# Side-chain swaps in a minibinder for ribosomal protein uS7c

The starting design is a 67-residue minibinder with three helices, and the model cannot place it on its target with any confidence. That target is small ribosomal subunit protein uS7c from Chara vulgaris.

Target sequence: MSRRKIPIKRSPKPDSIYRSRLVNMMVNRILKNGKKSLASHILYNAMKEIKHKTKKNPSLILRQAVVRATPKITIKARRIGGSNYQVPVEIKPEKGHSLAIRWLLTASRKRTGKNMVFKLANELLDAAKDTGGAIRKKEETHRMAEANRAFAHFRY

Starting binder: QEPKLSDRQVRYFERRLDRILARAPDGFNFADFWEAGSDDEELEDIFTDLFVLAYELIEALFAAADQ

Modelled complex:
């Protein structure tokens, strides 16, 4: 059932969350040697853009985008008897979120747009609506896993 | 009022950040990498791991705010 998977009844204070001292501490430590943590800075500004554009809670949009882009199964290359097989393997949720984020970042870079902040914001908004480049990558991965079901017994 | 993580959670995030930054080569400019990306999979993994850590921190703060 495509019910409300993210209830909007609760509205925590997202500004205090993404402006928290821990997020700022992480950014400052990454900057300590002249290196910028662009990941945190860009994510922070993309969330501001989402709030400006939609007036919705950007933390919930981010959560929904990651959850929807998270695969349940992936393909793992395995060498068996000198041959390579693309073997379907179920993914633990922690590893799945990492793949989802990687796909969101890659898809964002491929978008046309003003700069990376806008590209990321738009990809996150699309992923939260079950569309966009990261969602297409997830769907392609699931289709490849289904096409290779016969090889599932090789996952060990 | 700012949500609070436990001292154990704070140390967890700090240690993970230290491990990720230790993998970055000296002189690497993350700003330039963000816009262009890289064919070097290790550099992409480092940047992705930083983003994952930022996401996990935001989720943990969000969970703490619900209490």
């Amino acid at each position: 059932m495509s019910r409300r998977k993210i209830p909007i009844k609760r509205s925590p204070k997202p500004d205090s969350i993404y402006r928290s001292r821990l997020v700022n501490m992480m950014v400052n430590r990454i900057l300590k040697n002249g290196k910028k943590s662009l990941a945190s800075h860009i994510l922070y500004n993309a969330m501001k853009e989402i709030k400006h554009k939609t007036k919705k809670n950007p933390s919930l949009i981010l959560r929904q985008a990651v959850v929807r882009a998270t695969p349940k199964i992936t393909i793992k290359a395995r060498r068996i008897g000198g041959s390579n097989y693309q073997v379907p393997v179920e993914i633990k949720p922690e590893k799945g979120h990492s793949l989802a984020i990687r796909w969101l970042l890659t898809a964002s870079r491929k978008r046309t747009g003003k700069n990376m902040v806008f590209k990321l914001a738009n990809e996150l908004l699309d992923a939260a609506k079950d569309t966009g480049g990261a969602i297409r990558k997830k769907e392609e991965t699931h289709r490849m896993a289904e096409a290779n079901r016969a090889f599932a017994h090789f996952r060990y | 009022q700012e949500p609070k993580l436990s001292d154990r959670q704070v140390r967890y995030f700090e240690r993970r950040l230290d491990r990720i930054l230790a993998r970055a080569p000296d002189g690497f400019n993350f700003a330039d990498f963000w816009e262009a990306g890289s064919d070097d999979e290790e550099l992409e993994d480092i940047f992705t791991d930083l983003f994952v850590l930022a996401y996990e921190l935001i989720e943990a703060l969000f969970a703490a705010a619900d209490q």

Nothing here is measured in a lab: every structure is predicted, and each effect is judged from how a model rates the interface. Each candidate is made from, and compared with, the best design so far, called the incumbent. Swaps are always in the binder.

## Tryptophan in place of Glu14

Problem: What does tryptophan in place of Glu14 do in the first helix?

Solution: Predicted binding is about the same. Trading a charge for a large aromatic ring leaves the binder without a reliable placement, and the start remains the incumbent.

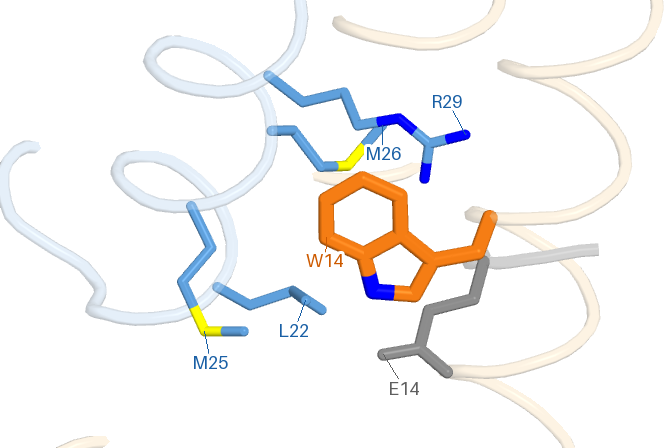
Tryptophan in place of Glu14 near the target's Met25, Met26 and Arg29, with the old side chain gray, the new one orange and target residues blue. These views use one predicted model apiece and draw its polar contacts as dashes; the discussion ignores those that don't recur across predictions.

## Glutamine in place of Glu35

Problem: How does glutamine in place of Glu35, in the second helix, fare?

Solution: It is predicted to be tolerated, with no real gain. The charge goes while the shape stays, and the pose is still uncertain. The swap is not kept.

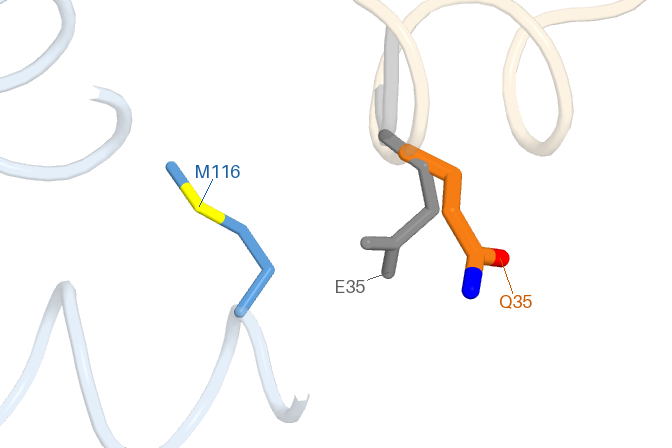
Glutamine in place of Glu35, with the target's Met116.

## Swaps at Leu21, Leu53, Tyr55 and Ala65

Problem: What follows from valine in place of Leu21 in the first helix, with tyrosine for Leu53, leucine for Tyr55 and phenylalanine for Ala65 in the third?

Solution: The candidate is predicted to bind worse and is dropped. Neither design docks convincingly, so contacts cannot explain the loss.

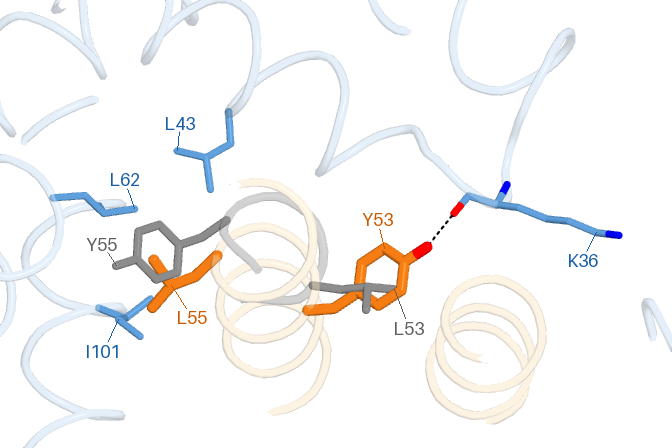
Leucine in place of Tyr55 and tyrosine in place of Leu53, with the old binder overlaid on the new pose, near the target's Lys36, Leu43, Leu62 and Ile101.

## Swaps at Glu2, Glu44, Thr48 and Ala54

Problem: What about histidine in place of Glu2 in the opening loop, plus isoleucine for Glu44, tryptophan for Thr48 and isoleucine for Ala54 in the third helix?

Solution: The set is computed to be unfavorable and is discarded. The third helix becomes greasier without finding a definite site, and no single swap can be blamed.

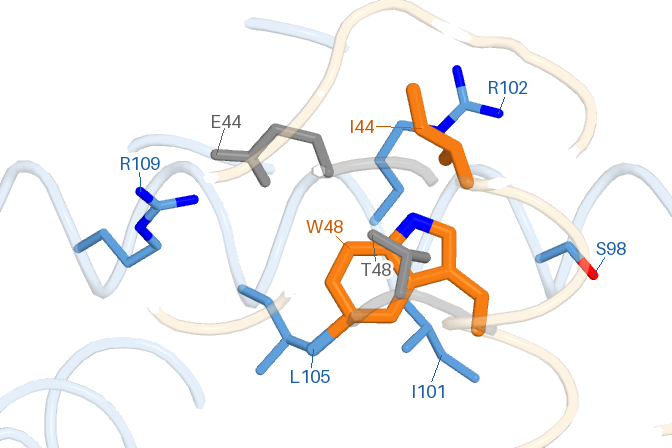
Tryptophan in place of Thr48 and isoleucine in place of Glu44, near the target's Ile101, Arg102, Leu105 and Arg109.

## Alanine in place of Ile58

Problem: What is the effect of alanine in place of Ile58, in the third helix?

Solution: Predicted binding is weaker, so Ile58 stays. Losing hydrophobic bulk may be the cost, but there is no trustworthy pose to confirm it.

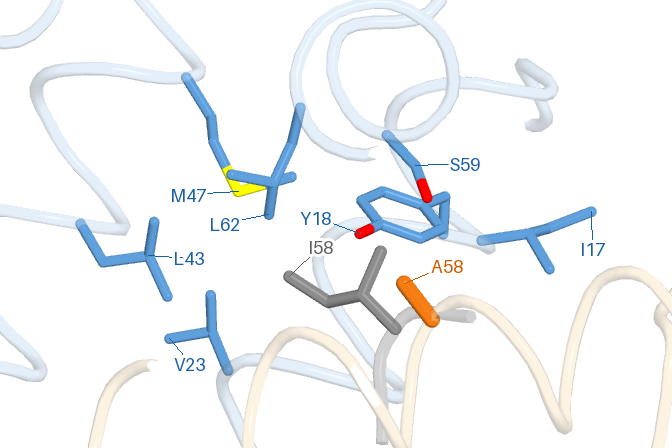
Alanine in place of Ile58, near the target's Val23, Leu43, Met47 and Leu62.

## Swaps at Phe30, Phe47, Tyr55 and Leu61

Problem: How does the binder take methionine in place of Phe30 in the second helix, with lysine for Phe47, phenylalanine for Tyr55 and tyrosine for Leu61 in the third?

Solution: The combination is predicted to be damaging. With the placement still unresolved, the cause is unclear, and the start remains the incumbent.

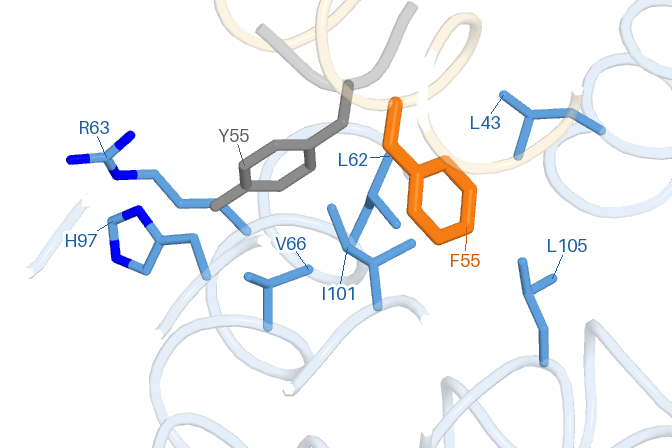
Phenylalanine in place of Tyr55, near the target's Leu62, Val66 and Ile101.

## Valine in place of Phe33

Problem: What happens with valine in place of Phe33, in the second helix?

Solution: Predicted binding is stronger, and this candidate becomes the incumbent. The binder now has a credible pose, in which the backbone of Val33 hydrogen-bonds to the target's Arg109. Since that bond does not use the side chain, the smaller residue may simply let the helix settle closer.

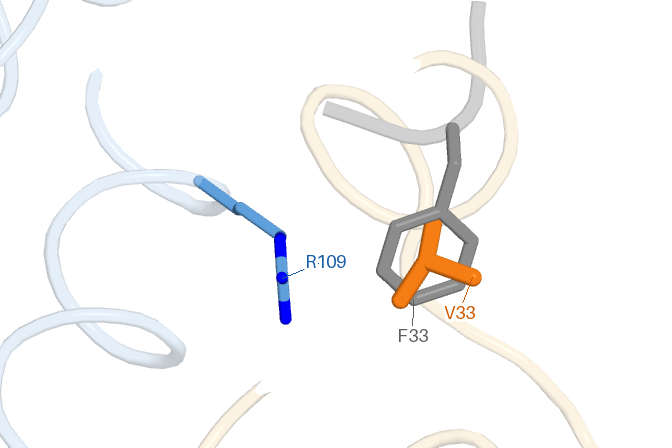
Valine in place of Phe33, with the target's Arg109.

## Tryptophan in place of Glu35

Problem: How does tryptophan in place of Glu35 affect the second helix?

Solution: This candidate is predicted to bind worse and is set aside. Glu35 only grazes the target's Arg109 and Met116, yet with tryptophan the pose becomes unreliable. The ring may be too bulky for this edge of the interface.

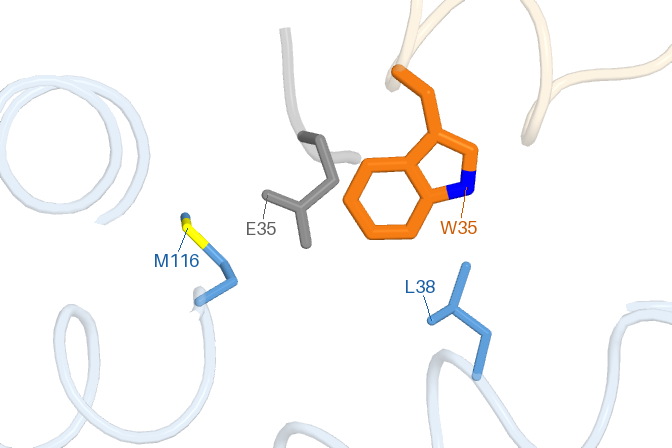
Tryptophan in place of Glu35, overlaid on the earlier pose, near the target's Leu38 and Met116.

## Swaps at Phe30, Ala31, Phe47 and Val52

Problem: What comes of glutamate in place of Phe30 and glutamine for Ala31 in the second helix, with leucine for Phe47 and threonine for Val52 in the third?

Solution: Predicted binding is far stronger, and all four swaps enter the incumbent. Phe30 rested on the target's Leu38. Glu30 keeps that contact, adds Ser37 and hydrogen-bonds to the backbone of Leu38 and Ala39. These lie at the start of a target helix, where free backbone NH groups suit a carboxylate.

Gln31 packs against the target's Leu38, and Leu47 against its Leu105, where the old residues made only glancing contact. Thr52, like the valine, lies on the target's Ser98 and Ile101.

Elsewhere, the binder's Glu35 settles on Met116, its Ala54 meets Ser40, and its Glu41 forms a salt bridge with Arg102, while its Phe51 leaves Leu120. No one swap can take the credit.

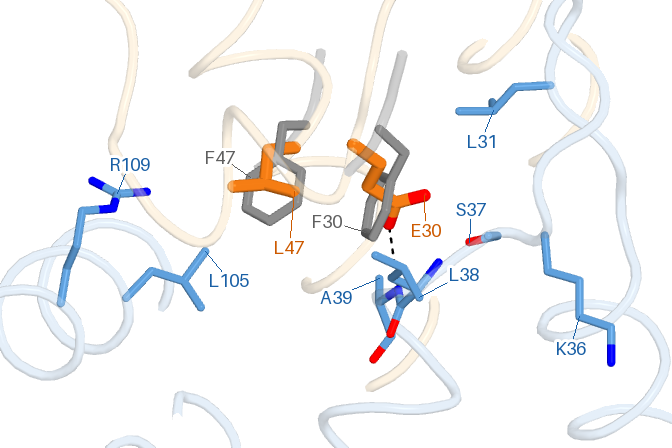
Glutamate in place of Phe30 and leucine in place of Phe47, with the target's Ser37, Leu38, Ala39 and Leu105.

## Tyrosine in place of Asp18

Problem: What does tyrosine in place of Asp18 do in the first helix?

Solution: Predicted binding is far weaker, and the incumbent stands. Asp18 forms a salt bridge with the target's Arg29, whereas the neutral tyrosine finds no lasting partner. The binder shifts, its Trp34 losing Leu120 and its Glu41 losing Arg102, which suggests that the charge pair helps hold this pose.

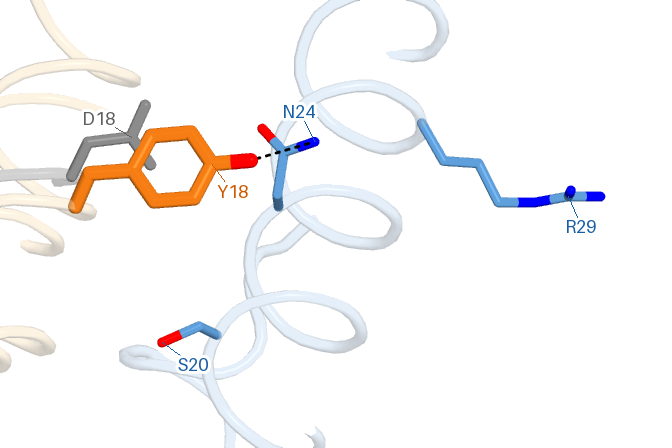
Tyrosine in place of Asp18, near the target's Ser20, Asn24 and Arg29.

## Swaps at Leu17, Asp18, Glu35 and Glu59

Problem: What results from methionine in place of Leu17 and leucine for Asp18 in the first helix, arginine for Glu35 in the second and tryptophan for Glu59 in the third?

Solution: The set is computed to be highly unfavorable and is rejected. In the incumbent, Leu17 lies on the target's Met26 and Arg29, Glu35 lies on Met116, and Asp18 and Glu59 pair with Arg29 and Arg63. The candidate has no dependable pose. Stripping acids from a binder facing arginines is a plausible cause, though the swaps cannot be separated.

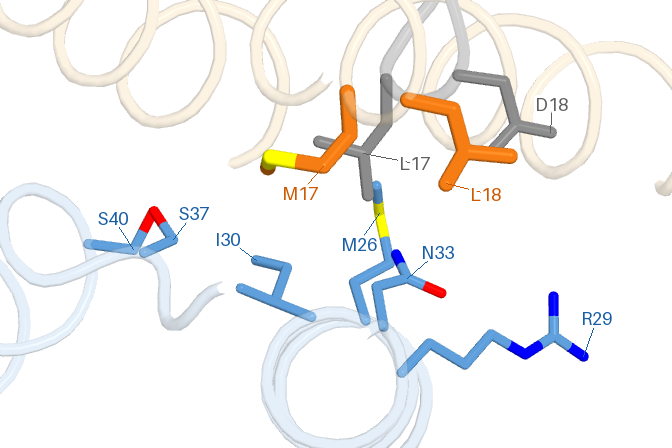
Methionine in place of Leu17 and leucine in place of Asp18, near the target's Met26, Arg29 and Ile30.

## Serine in place of Glu59

Problem: How does serine in place of Glu59, in the third helix, fare alone?

Solution: The candidate is predicted to bind much worse, so Glu59 stays. The glutamate lies along the target's Arg63 and forms a salt bridge with it. Serine, short and uncharged, holds no steady contact, and the binder moves. Both reach and charge probably matter here.

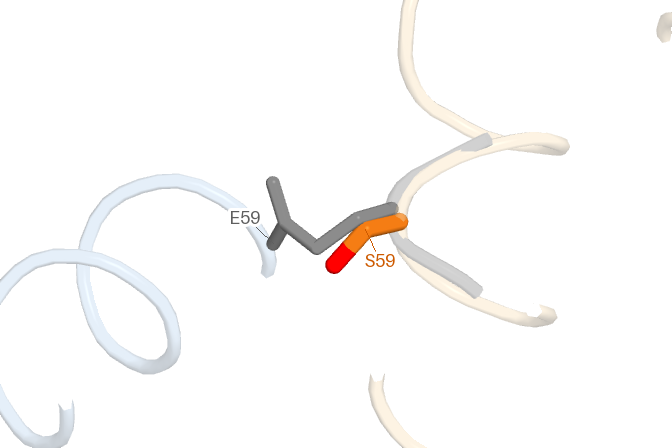
Serine in place of Glu59, with the old binder overlaid on the new pose and no target residue near enough to draw.

## Glutamine in place of Gly37

Problem: What about glutamine in place of Gly37, in the loop after the second helix?

Solution: It is predicted to be severely damaging and is dropped. Glycine merely brushes the target's Arg109, while glutamine hydrogen-bonds to that residue's backbone. However, the binder's Trp34, Glu41 and Leu47 lose Leu120, Arg102 and Leu105, respectively. The loop may need glycine's flexibility to seat the helices on either side.

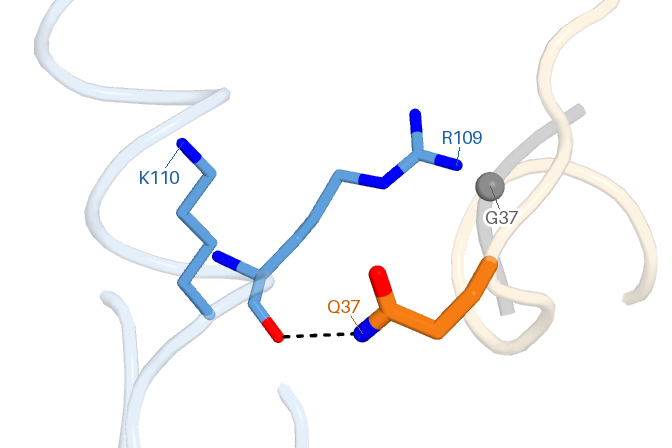
Glutamine in place of Gly37, with the old binder overlaid on the new pose, near the target's Arg109 and Lys110.

## Phenylalanine in place of Trp34

Problem: What does phenylalanine in place of Trp34 do in the second helix?

Solution: The candidate is predicted to bind better and becomes the incumbent. Both rings nestle among the target's Ile42, Leu105, Met116 and Leu120, and both residues hydrogen-bond to Arg109 through their backbone. The unchanged partners do not explain the gain, although a smaller, wholly nonpolar ring may fit this hydrophobic patch more easily.

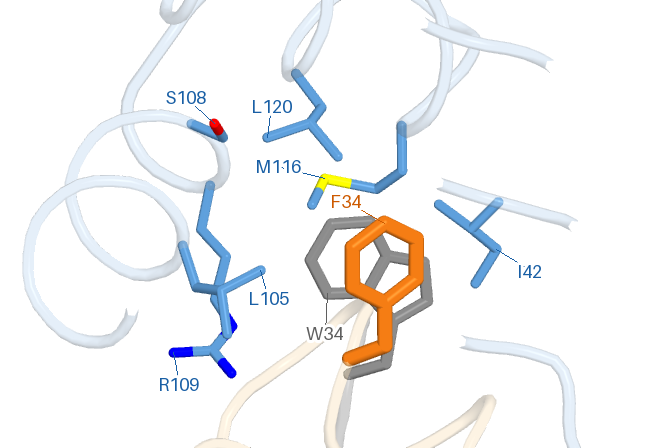
Phenylalanine in place of Trp34, among the target's Ile42, Leu105, Arg109, Met116 and Leu120.

## Isoleucine in place of Tyr55

Problem: What is the effect of isoleucine in place of Tyr55, in the third helix?

Solution: Predicted binding is much weaker, so Tyr55 stays. Tyrosine spans the target's Leu62, Val66 and Ile101, while isoleucine trades Val66 for Leu43. The binder's Thr48 gains Ile101, but its Glu59 no longer packs against Arg63. The long, flat ring probably seats this helix in a way the shorter side chain cannot.

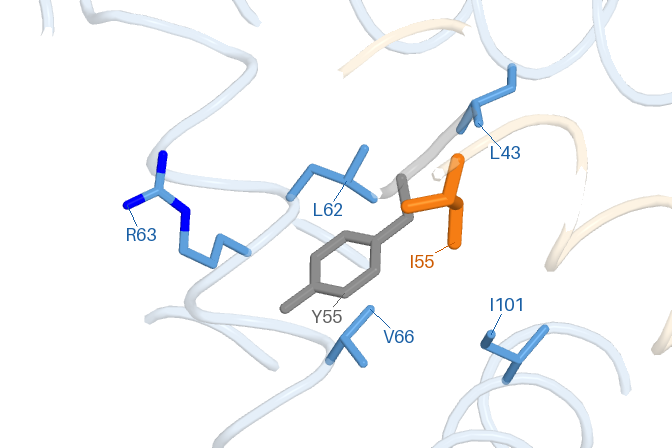
Isoleucine in place of Tyr55, with the target's Leu43, Leu62, Arg63, Val66 and Ile101.

## Glutamate in place of Leu50

Problem: How does the third helix take glutamate in place of Leu50?

Solution: The swap is computed to be very unfavorable and is not kept. Leu50 only skims the target's Ala39, yet the candidate cannot be placed reliably. So light a contact hardly explains this. The charge may be poorly accommodated, or leucine may support the binder's own fold.

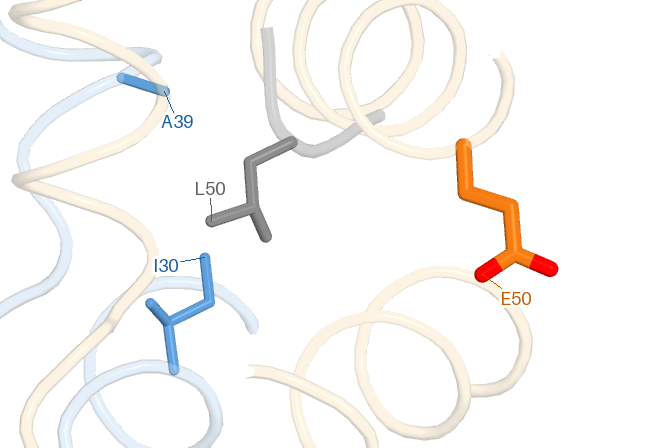
Glutamate in place of Leu50, overlaid on the earlier pose, near the target's Ile30 and Ala39.

## Swaps at Phe13, Leu17, Ala24 and Glu41

Problem: What follows from histidine in place of Phe13 and glutamine for Leu17 in the first helix, aspartate for Ala24 in the next loop and methionine for Glu41 in the third helix?

Solution: The candidate is predicted to bind far worse, and the incumbent stands. Phe13 and Ala24 have no consistent target partners, but Leu17 now rests on the target's Ile30 and Glu41 pairs with its Arg102. After the swaps, the pose is uncertain. Losing that packing or that salt bridge could be responsible, but neither is tested alone.

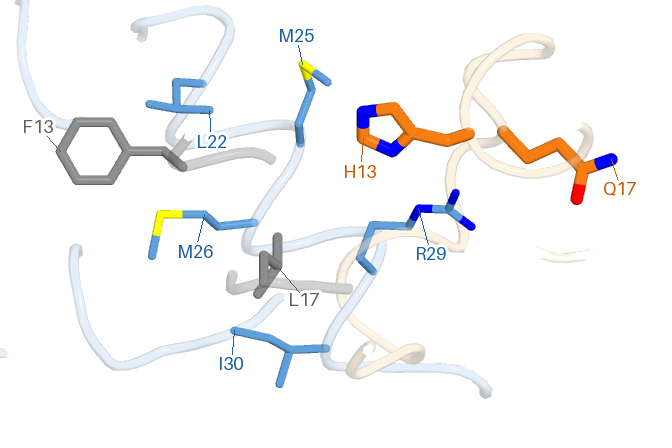
Glutamine in place of Leu17 and histidine in place of Phe13, overlaid on the earlier pose, near the target's Met26, Arg29 and Ile30.

## What this target wants from a binder

The best design carries Glu30, Gln31, Val33, Phe34, Leu47 and Thr52. It is predicted to bind far better than the start, with a confidently modelled interface.

Final binder: QEPKLSDRQVRYFERRLDRILARAPDGFNEQDVFEAGSDDEELEDILTDLFTLAYELIEALFAAADQ

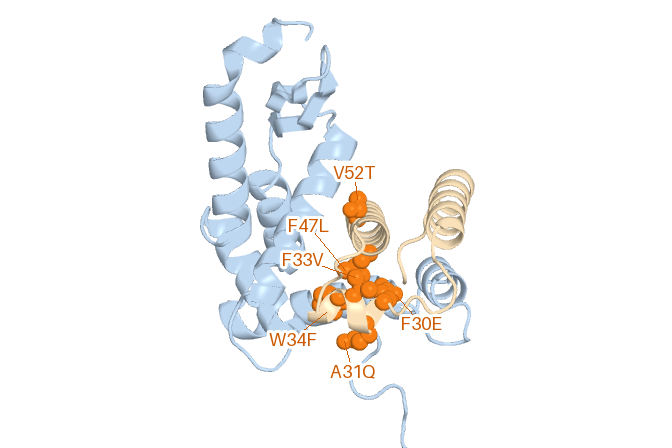
The final complex, with the target pale blue, the binder pale orange and side chains that differ from the start as orange spheres.

The predictions favor a hydrophobic center carried by the binder's second and third helices. Phe34, preferred over tryptophan, sits among the target's Ile42, Leu105, Met116 and Leu120, and Tyr55, preferred over isoleucine, covers Leu62, Val66 and Ile101. The binder's Leu47, Phe51, Ile58 and Phe62 extend this nonpolar surface over the target's Leu105, Leu43, Met47 and Ile17.

Around that center, they favor acids facing the target's arginines: Glu41 and Asp45 with Arg102, Glu44 with Arg109, and Glu59 with Arg63. Of these, only Glu59 is tested alone. The binder's Glu30 hydrogen-bonds to the target's Ser37 and the backbone of Leu38 and Ala39, while valine is preferred over phenylalanine at binder position 33, whose backbone meets Arg109.

In the binder, the predictions argue against tryptophan at position 35, a side chain such as glutamine at Gly37, a negative charge at Leu50 and removing the acid from Glu59. They also favor keeping Asp18, although its salt bridge with the target's Arg29 is not among the final contacts.